# Editing a minibinder against a Rieske domain-containing protein

## The starting design and its interface

The starting design is a 91-residue minibinder directed at a Rieske domain-containing protein from Pseudomonadota.

Target sequence, possibly one domain of the protein: MAWIKVCPADALTASTFRVVENDDGDEILVARVGDEIYAVANECSHDRRGFEGGCIEDGQIVCPRHGARFCLKTGEVKAPPAYVDIEVYPVRIEDQWIEVEEEPL

Starting binder sequence: GVDLKALLERILGRFRNIPVYETPSNIVGAMLNDDFDIEEFVEENGYEFEYEENEYIKEYSAIVEEDDELFIFYLGIDYLGHKFATLRRIR

Here is the predicted structure of the unmutated complex.
């Protein structure tokens, strides 16, 4: 499948994220946690809106509206009011760029 | 600054909530009992609620000002039937 260029590897700083869009218009959140980079659907399973304005804590993306939490590594829901996991995307560094695959795992 | 948990509890008044999360420091929330009457709350309280719904959520929201700080209060029910209240510090 196709890979989407996100940003240079050194542009994504610790505990920050970027959002990119695949060819189908689905948004993908790409985040750095320590030395690791993860990618998940940019859609809270509670209200189906993106995570813009949220934060990263304990390896989890926190929804800015209602405080639902999801593990960035696994997509697993970790706190209410969400109860459904979110999709995880393959991520890589290629030629000093962070790239994410078009389709989830 | 304003204590978010205390403010949420005061907004909800006679209803007990379960403090569930305080992360980030600008958000607090609670899952409400099945017998919580959202419409009665909205009618009894003088906040200027706005209403929004989609296939997944029906919720009221209001801006709350306390001690020159601004917050958004959310009160709603999701597609699985779970009732929730949250408070987020804006500024």
């Amino acid at each position: 499948m196709a890979w989407i260029k996100v940003c240079p590897a050194d542009a994504l700083t610790a505990s920050t994220f970027r959002v990119v869009e695949n060819d189908d218009g689905d948004e993908i959140l790409v985040a750095r946690v320590g030395d690791e980079i993860y990618a998940v659907a940019n859609e809270c399973s509670h209200d189906r809106r993106g995570f813009e304005g949220g934060c990263i804590e304990d390896g989890q993306i926190v929804c800015p509206r209602h405080g639902a939490r999801f593990c960035l590594k696994t997509g697993e829901v970790k706190a209410p009011p969400a109860y459904v996991d979110i999709e995880v995307y393959p991520v890589r560094i290629e030629d000093q760029w962070i790239e994410v695959e078009e389709e989830p795992l | 600054g304003v204590d978010l948990k205390a403010l949420l509890e005061r907004i909800l008044g006679r209803f007990r909530n379960i403090p569930v999360y305080e992360t980030p420091s600008n958000i607090v929330g609670a899952m409400l009992n099945d017998d919580f009457d959202i419409e009665e709350f909205v009618e009894e309280n003088g906040y200027e609620f706005e209403y929004e719904e989609n296939e997944y959520i029906k919720e009221y929201s209001a801006i709350v000002e306390e001690d020159d700080e601004l917050f958004i209060f959310y009160l709603g029910i999701d597609y699985l039937g779970h009732k929730f209240a949250t408070l987020r510090r804006i500024r």

All structures and outcomes here are computed rather than measured, with binding predicted from how a model scores the interface.

The binder lays its strands across a target surface made largely of loops. Binder Glu59, Tyr74, Phe84 and Thr86 surround target His66, while binder Ile57, Asp78 and Phe84 meet target His46. Binder Glu52 and Glu59 form salt bridges with target Arg49, and the binder's first strand reaches the target's strands at Cys55, Val62 and Arg69. Each trial edits the working design, meaning the best design so far, and is compared with it.

## Binder loops and the first strand

Trial 1 combines N54H and L80Y. Binder Asn54 only grazes target Asp47 and Arg49, while loop residue Leu80 rests against target Tyr83. Predicted binding is reduced, and both edits are dropped. The model cannot place this variant with confidence, so neither edit can be singled out as the cause.

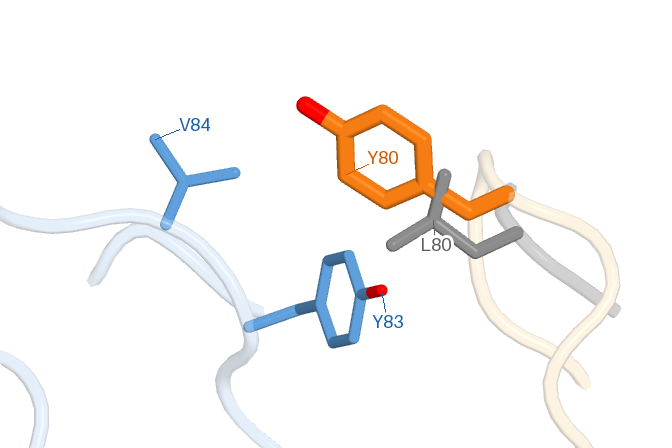
L80Y near target Tyr83 and Val84, with the old side chain gray, the new one orange and target residues blue. The close-ups each come from a single predicted structure, whose polar contacts are dashed; the text goes by what most predictions agree on, which may be fewer bonds.

Trial 2 makes T23S in the first strand, where the threonine hydrogen-bonds to target Arg69. Predicted binding is essentially unchanged, and threonine stays. Serine makes the same bond, which suggests that the shared hydroxyl suffices here. Elsewhere, binder Leu80 loses contact with target Tyr83.

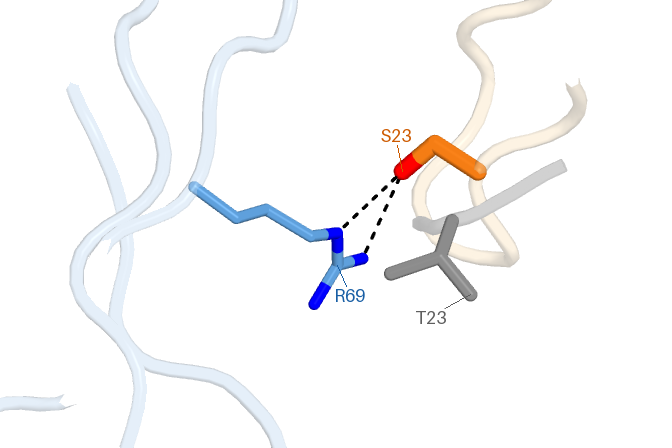
T23S beside target Arg69, with the old binder laid onto the new pose.

Trial 3, Y56A, removes a loop ring that lies against target Arg48. Computed binding goes up, and the edit enters the working design. Ala56 touches both Asp47 and Arg48 of the target, although binder Leu80 again parts from target Tyr83. A small side chain probably lets the two loops fit together more closely.

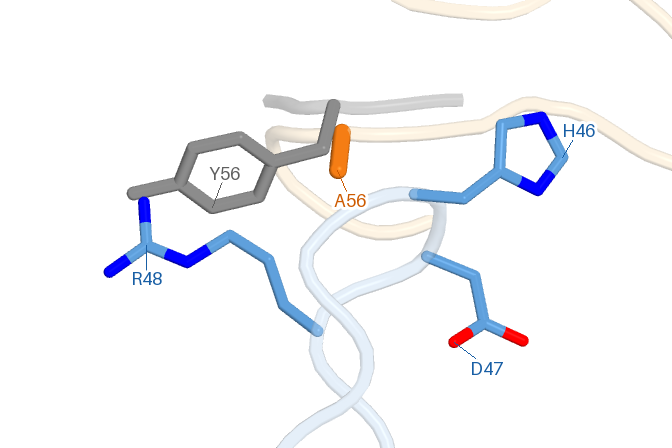
Y56A with target His46, Asp47 and Arg48.

Trial 4 introduces P24E at a first-strand proline that contacts target Val62. The variant is about level by the score and is set aside. Glu24 sits near the like charge of target Glu57, and binder Thr86 loses its hydrogen bond to the backbone of target Arg65. Repulsion may cancel any benefit of replacing the proline.

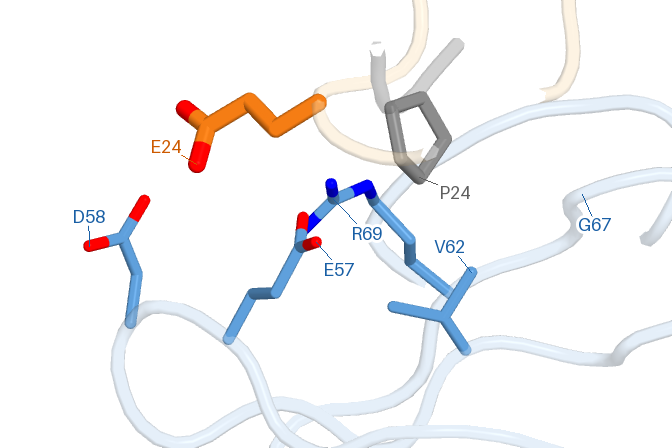
P24E among target Glu57, Asp58, Val62, Gly67 and Arg69.

## The target histidines and an outlying binder loop

Trial 5 pairs E52D with D78G. Binder Glu52, in the third strand, is salt-bridged to target Arg49, and Asp78, in the fifth, touches target His46. Predicted binding holds steady, and neither edit is kept. The shorter Asp52 still reaches the arginine, whereas Gly78 has no lasting contact and the bond from binder Thr86 to target Arg65 disappears. The shorter acid and the missing side chain appear tolerable, at least together.

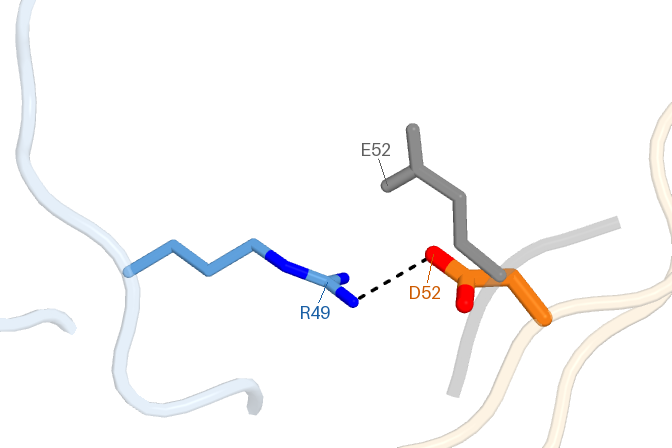
E52D beside target Arg49.

Trial 6 places G13S in a binder loop with no persistent target contact. Computed binding stays about the same, so glycine remains. Serine also fails to engage the target, which likely explains the result.

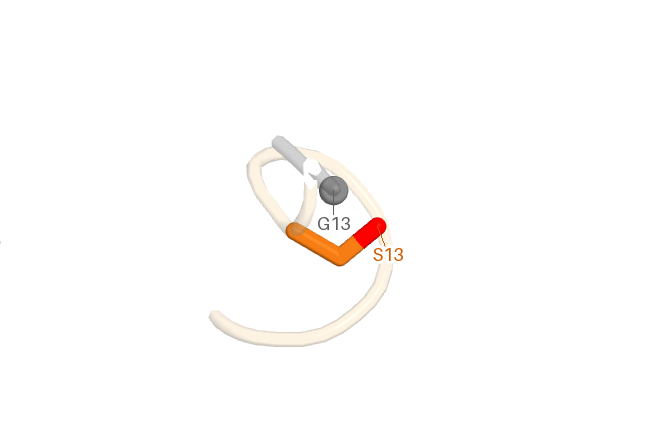
G13S with the old binder laid onto the new pose and no target residue near enough to draw.

Trial 7 makes T86V in the sixth strand. The threonine touches target His66 and hydrogen-bonds to the backbone of target Arg65. Predicted binding is effectively unchanged, and the edit is not adopted. Valine keeps the histidine contact but has no hydroxyl for the bond. Binder Ile27 and Tyr74 also lose touch with target Pro64 and Arg65, respectively, and the salt bridge from binder Glu59 to target Arg49 opens. The contacts do not explain why these losses cost so little.

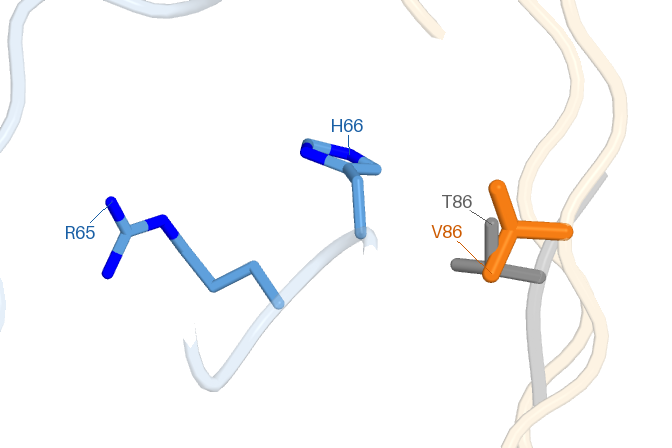
T86V with target Arg65 and His66.

## Around target Glu57 and Arg49

Trial 8 combines R14F and P24N. Binder Arg14 lies in a loop without a regular target partner, while Pro24 leans on target Val62. Predicted binding is greatly improved, and both edits are carried forward. Phe14 stays out of the interface, but Asn24 lies against target Glu57 and hydrogen-bonds to it. Binder Thr23 gains a backbone hydrogen bond to target Arg69, while binder Thr86 gives up its bond to target Arg65. A neutral hydrogen-bond donor plausibly suits the target's carboxylate better than glutamate does, though this trial alone cannot separate the edits.

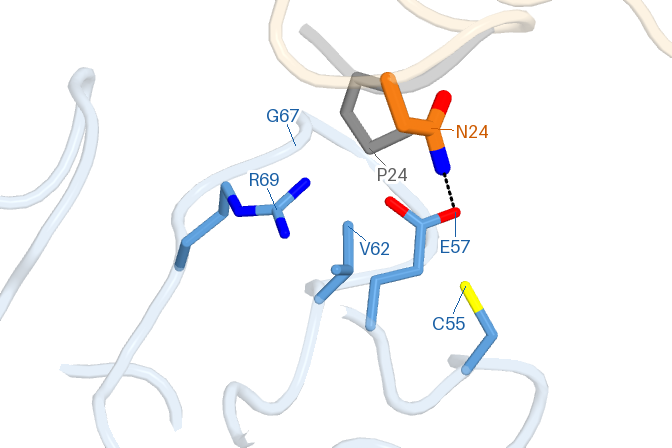
P24N among target Cys55, Glu57, Val62, Gly67 and Arg69.

Trial 9, N24P, replaces the asparagine bonded to target Glu57 with the original proline, leaving binder Phe14 in place. Computed binding goes down sharply, and Asn24 is retained. Proline still touches Glu57 but cannot donate a hydrogen bond, and new contacts from binder Tyr21 to target His66 and Pro81 do not compensate. This reversal points to Asn24 as the main source of the preceding gain.

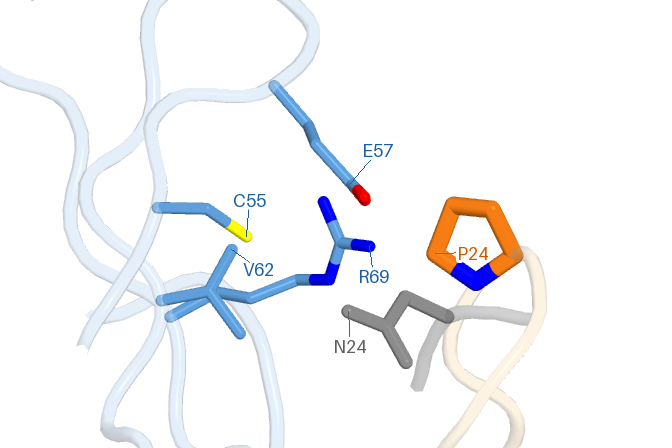
N24P with target Cys55, Glu57, Val62 and Arg69.

Trial 10 makes E59R in the fourth strand, where the glutamate pairs with target Arg49 and hydrogen-bonds to target His66. The variant is far inferior by the score and is discarded. Arg59 still bonds to the histidine but brings a positive charge close to Arg49, and binder Asn24 loses its bond to target Glu57. Since trial 7 loses the same salt bridge without penalty, repulsion and the disturbance at Asn24 are the likelier causes.

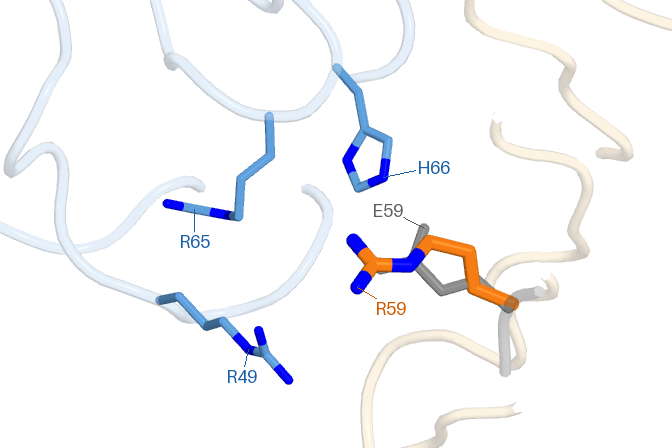
E59R with target Arg49, Arg65 and His66.

## The binder's second strand

Trial 11, I27V, shortens an isoleucine that sits against target Gly67. The edit is predicted to diminish binding greatly and is rejected. Valine still touches Gly67, so the contacts alone do not account for the drop. Isoleucine's extra carbon may fill space left by the glycine's lack of a side chain.

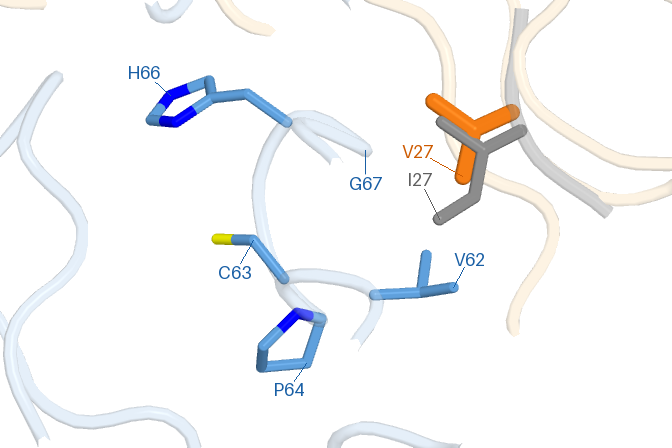
I27V with target Val62, Cys63, Pro64, His66 and Gly67.

Trial 12 tests I27T at the same contact with target Gly67. Predicted binding is strongly reduced, and isoleucine stays. Threonine only brushes target His66 and Gly67, and binder Asn24 disengages from target Glu57. Together with the valine result, this suggests that the site needs enough nonpolar bulk, and that branching alone is insufficient.

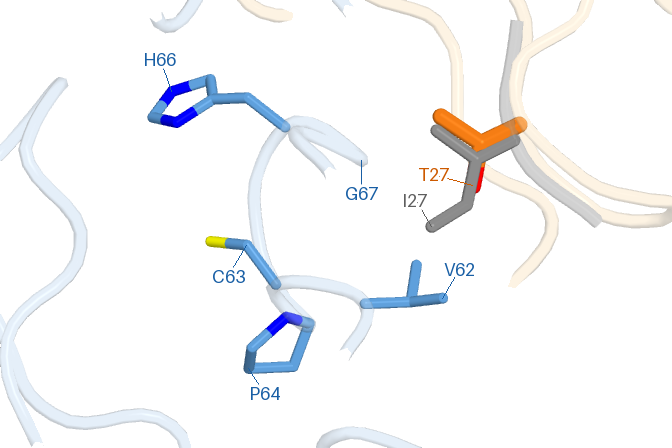
I27T with target Val62, Cys63, Pro64, His66 and Gly67.

Trial 13 applies M31V to a methionine lying across target Pro81 and Tyr83. Computed binding hardly moves, and the working design keeps methionine. Valine makes only a glancing contact with Tyr83, so the longer side chain's reach seems to contribute little.

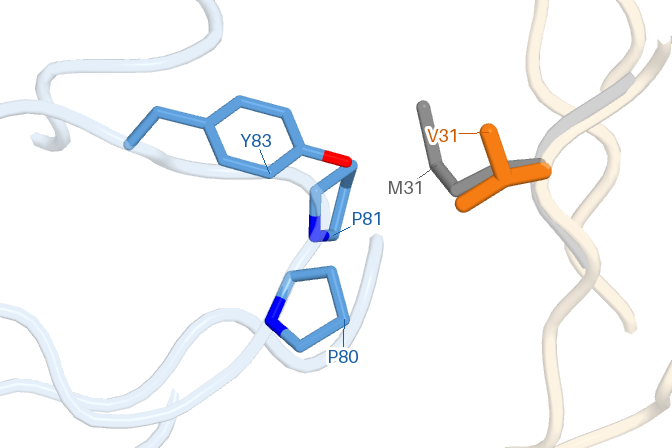
M31V with target Pro80, Pro81 and Tyr83.

## The target segment from Pro64 to Arg69

Trial 14 joins T23L and T86Y. Binder Thr23 touches target Gly67 and forms a backbone hydrogen bond with target Arg69, while binder Thr86 rests on target His66. Computed binding goes down steeply, and neither edit is kept. No reliable placement of the binder emerges. Both replacements are larger, so crowding is plausible, but either could be responsible.

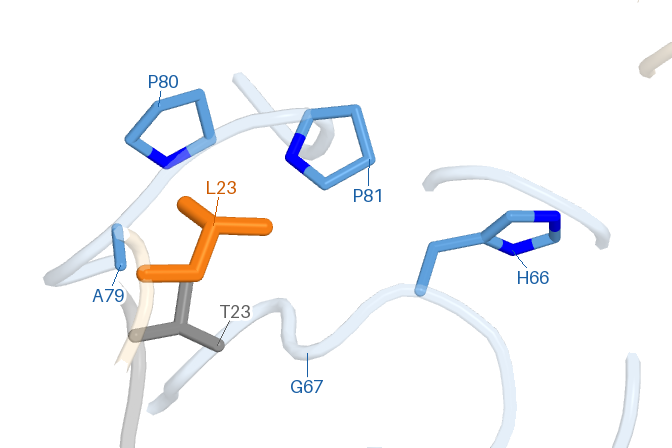
T23L with target His66, Gly67, Ala79, Pro80 and Pro81.

Trial 15 returns to T23S, with the threonine now against target Gly67 and bonded through its backbone to target Arg69. The edit is predicted to boost binding and joins the working design. Ser23 preserves these contacts and adds a hydrogen bond to the Gly67 backbone. The same edit is neutral in trial 2, so the intervening changes, perhaps the neighboring Asn24, may position the strand for the new bond.

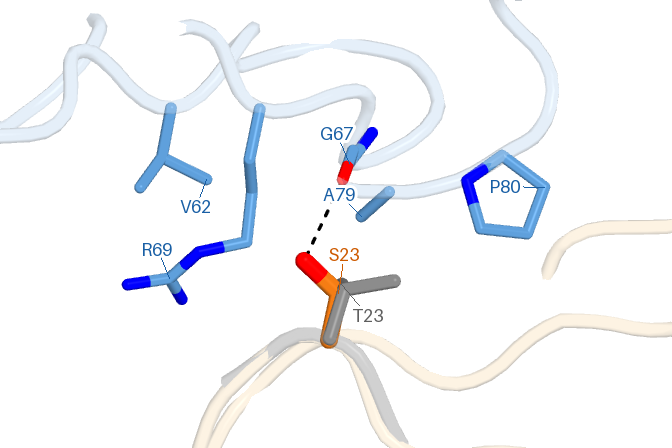
T23S with target Val62, Gly67, Arg69, Ala79 and Pro80.

Trial 16 combines Y74Q and R88F in the fifth and sixth strands. Binder Tyr74 lies against target Arg65 and His66, and binder Arg88 hydrogen-bonds to the backbone of target Pro64. The pair is inferior by the score and is dropped. Gln74 bonds to His66, and Phe88 contacts Arg65 but cannot replace the arginine's hydrogen bond. Binder Ile27 gains contact with target Pro64, while binder Glu59 settles against target His66 and loses its salt bridge. The new contacts apparently do not repay the lost ones, though neither edit is tested alone.

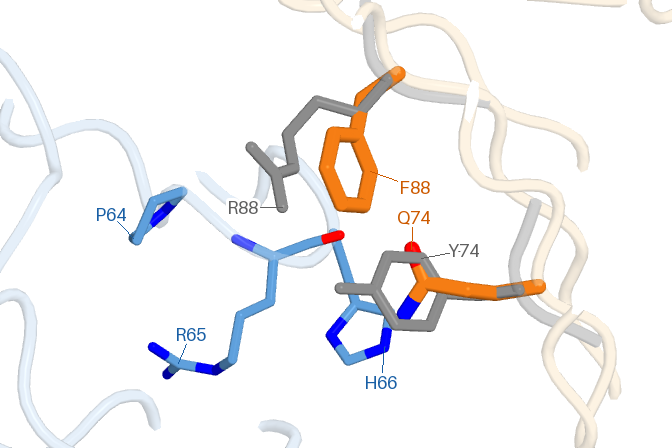
Y74Q and R88F with target Pro64, Arg65 and His66.

## The complete interface

The best design comes from trial 15 and carries R14F, T23S, P24N and Y56A. It is far superior to the start by the score, and its interface is predicted with confidence.

Final binder sequence: GVDLKALLERILGFFRNIPVYESNSNIVGAMLNDDFDIEEFVEENGYEFEYEENEAIKEYSAIVEEDDELFIFYLGIDYLGHKFATLRRIR

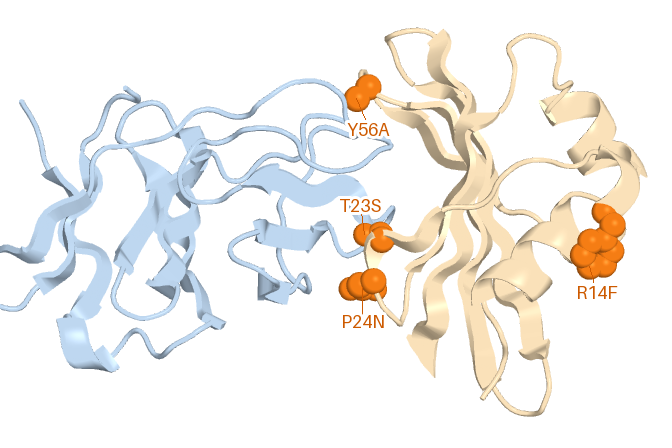
The whole final complex, with the target pale blue, the binder pale orange and side chains that differ from the start as orange spheres.

The predictions favor a binder with a neutral hydrogen-bond donor, Asn24, facing target Glu57, and with the small hydroxyl side chain of Ser23 and the nonpolar bulk of Ile27 at target Gly67. They also favor a small residue at binder position 56, against target Asp47 and Arg48, and an acid at position 59, between target Arg49 and His66. Binder Tyr74 and Arg88 are best retained, on the evidence of their joint replacement. Binder Ile57 and Phe84 cover the target histidines but remain untested, and Phe14 has no demonstrated role.

The predictions disfavor a positive charge at binder position 59, a shorter side chain at 27, proline or glutamate in preference to asparagine at 24, bulky residues at 23 and 86 together, and N54H combined with L80Y. Binder positions 13, 31, 52 and 78 tolerate the edits tried, as position 86 tolerates valine, but none of these improves predicted binding.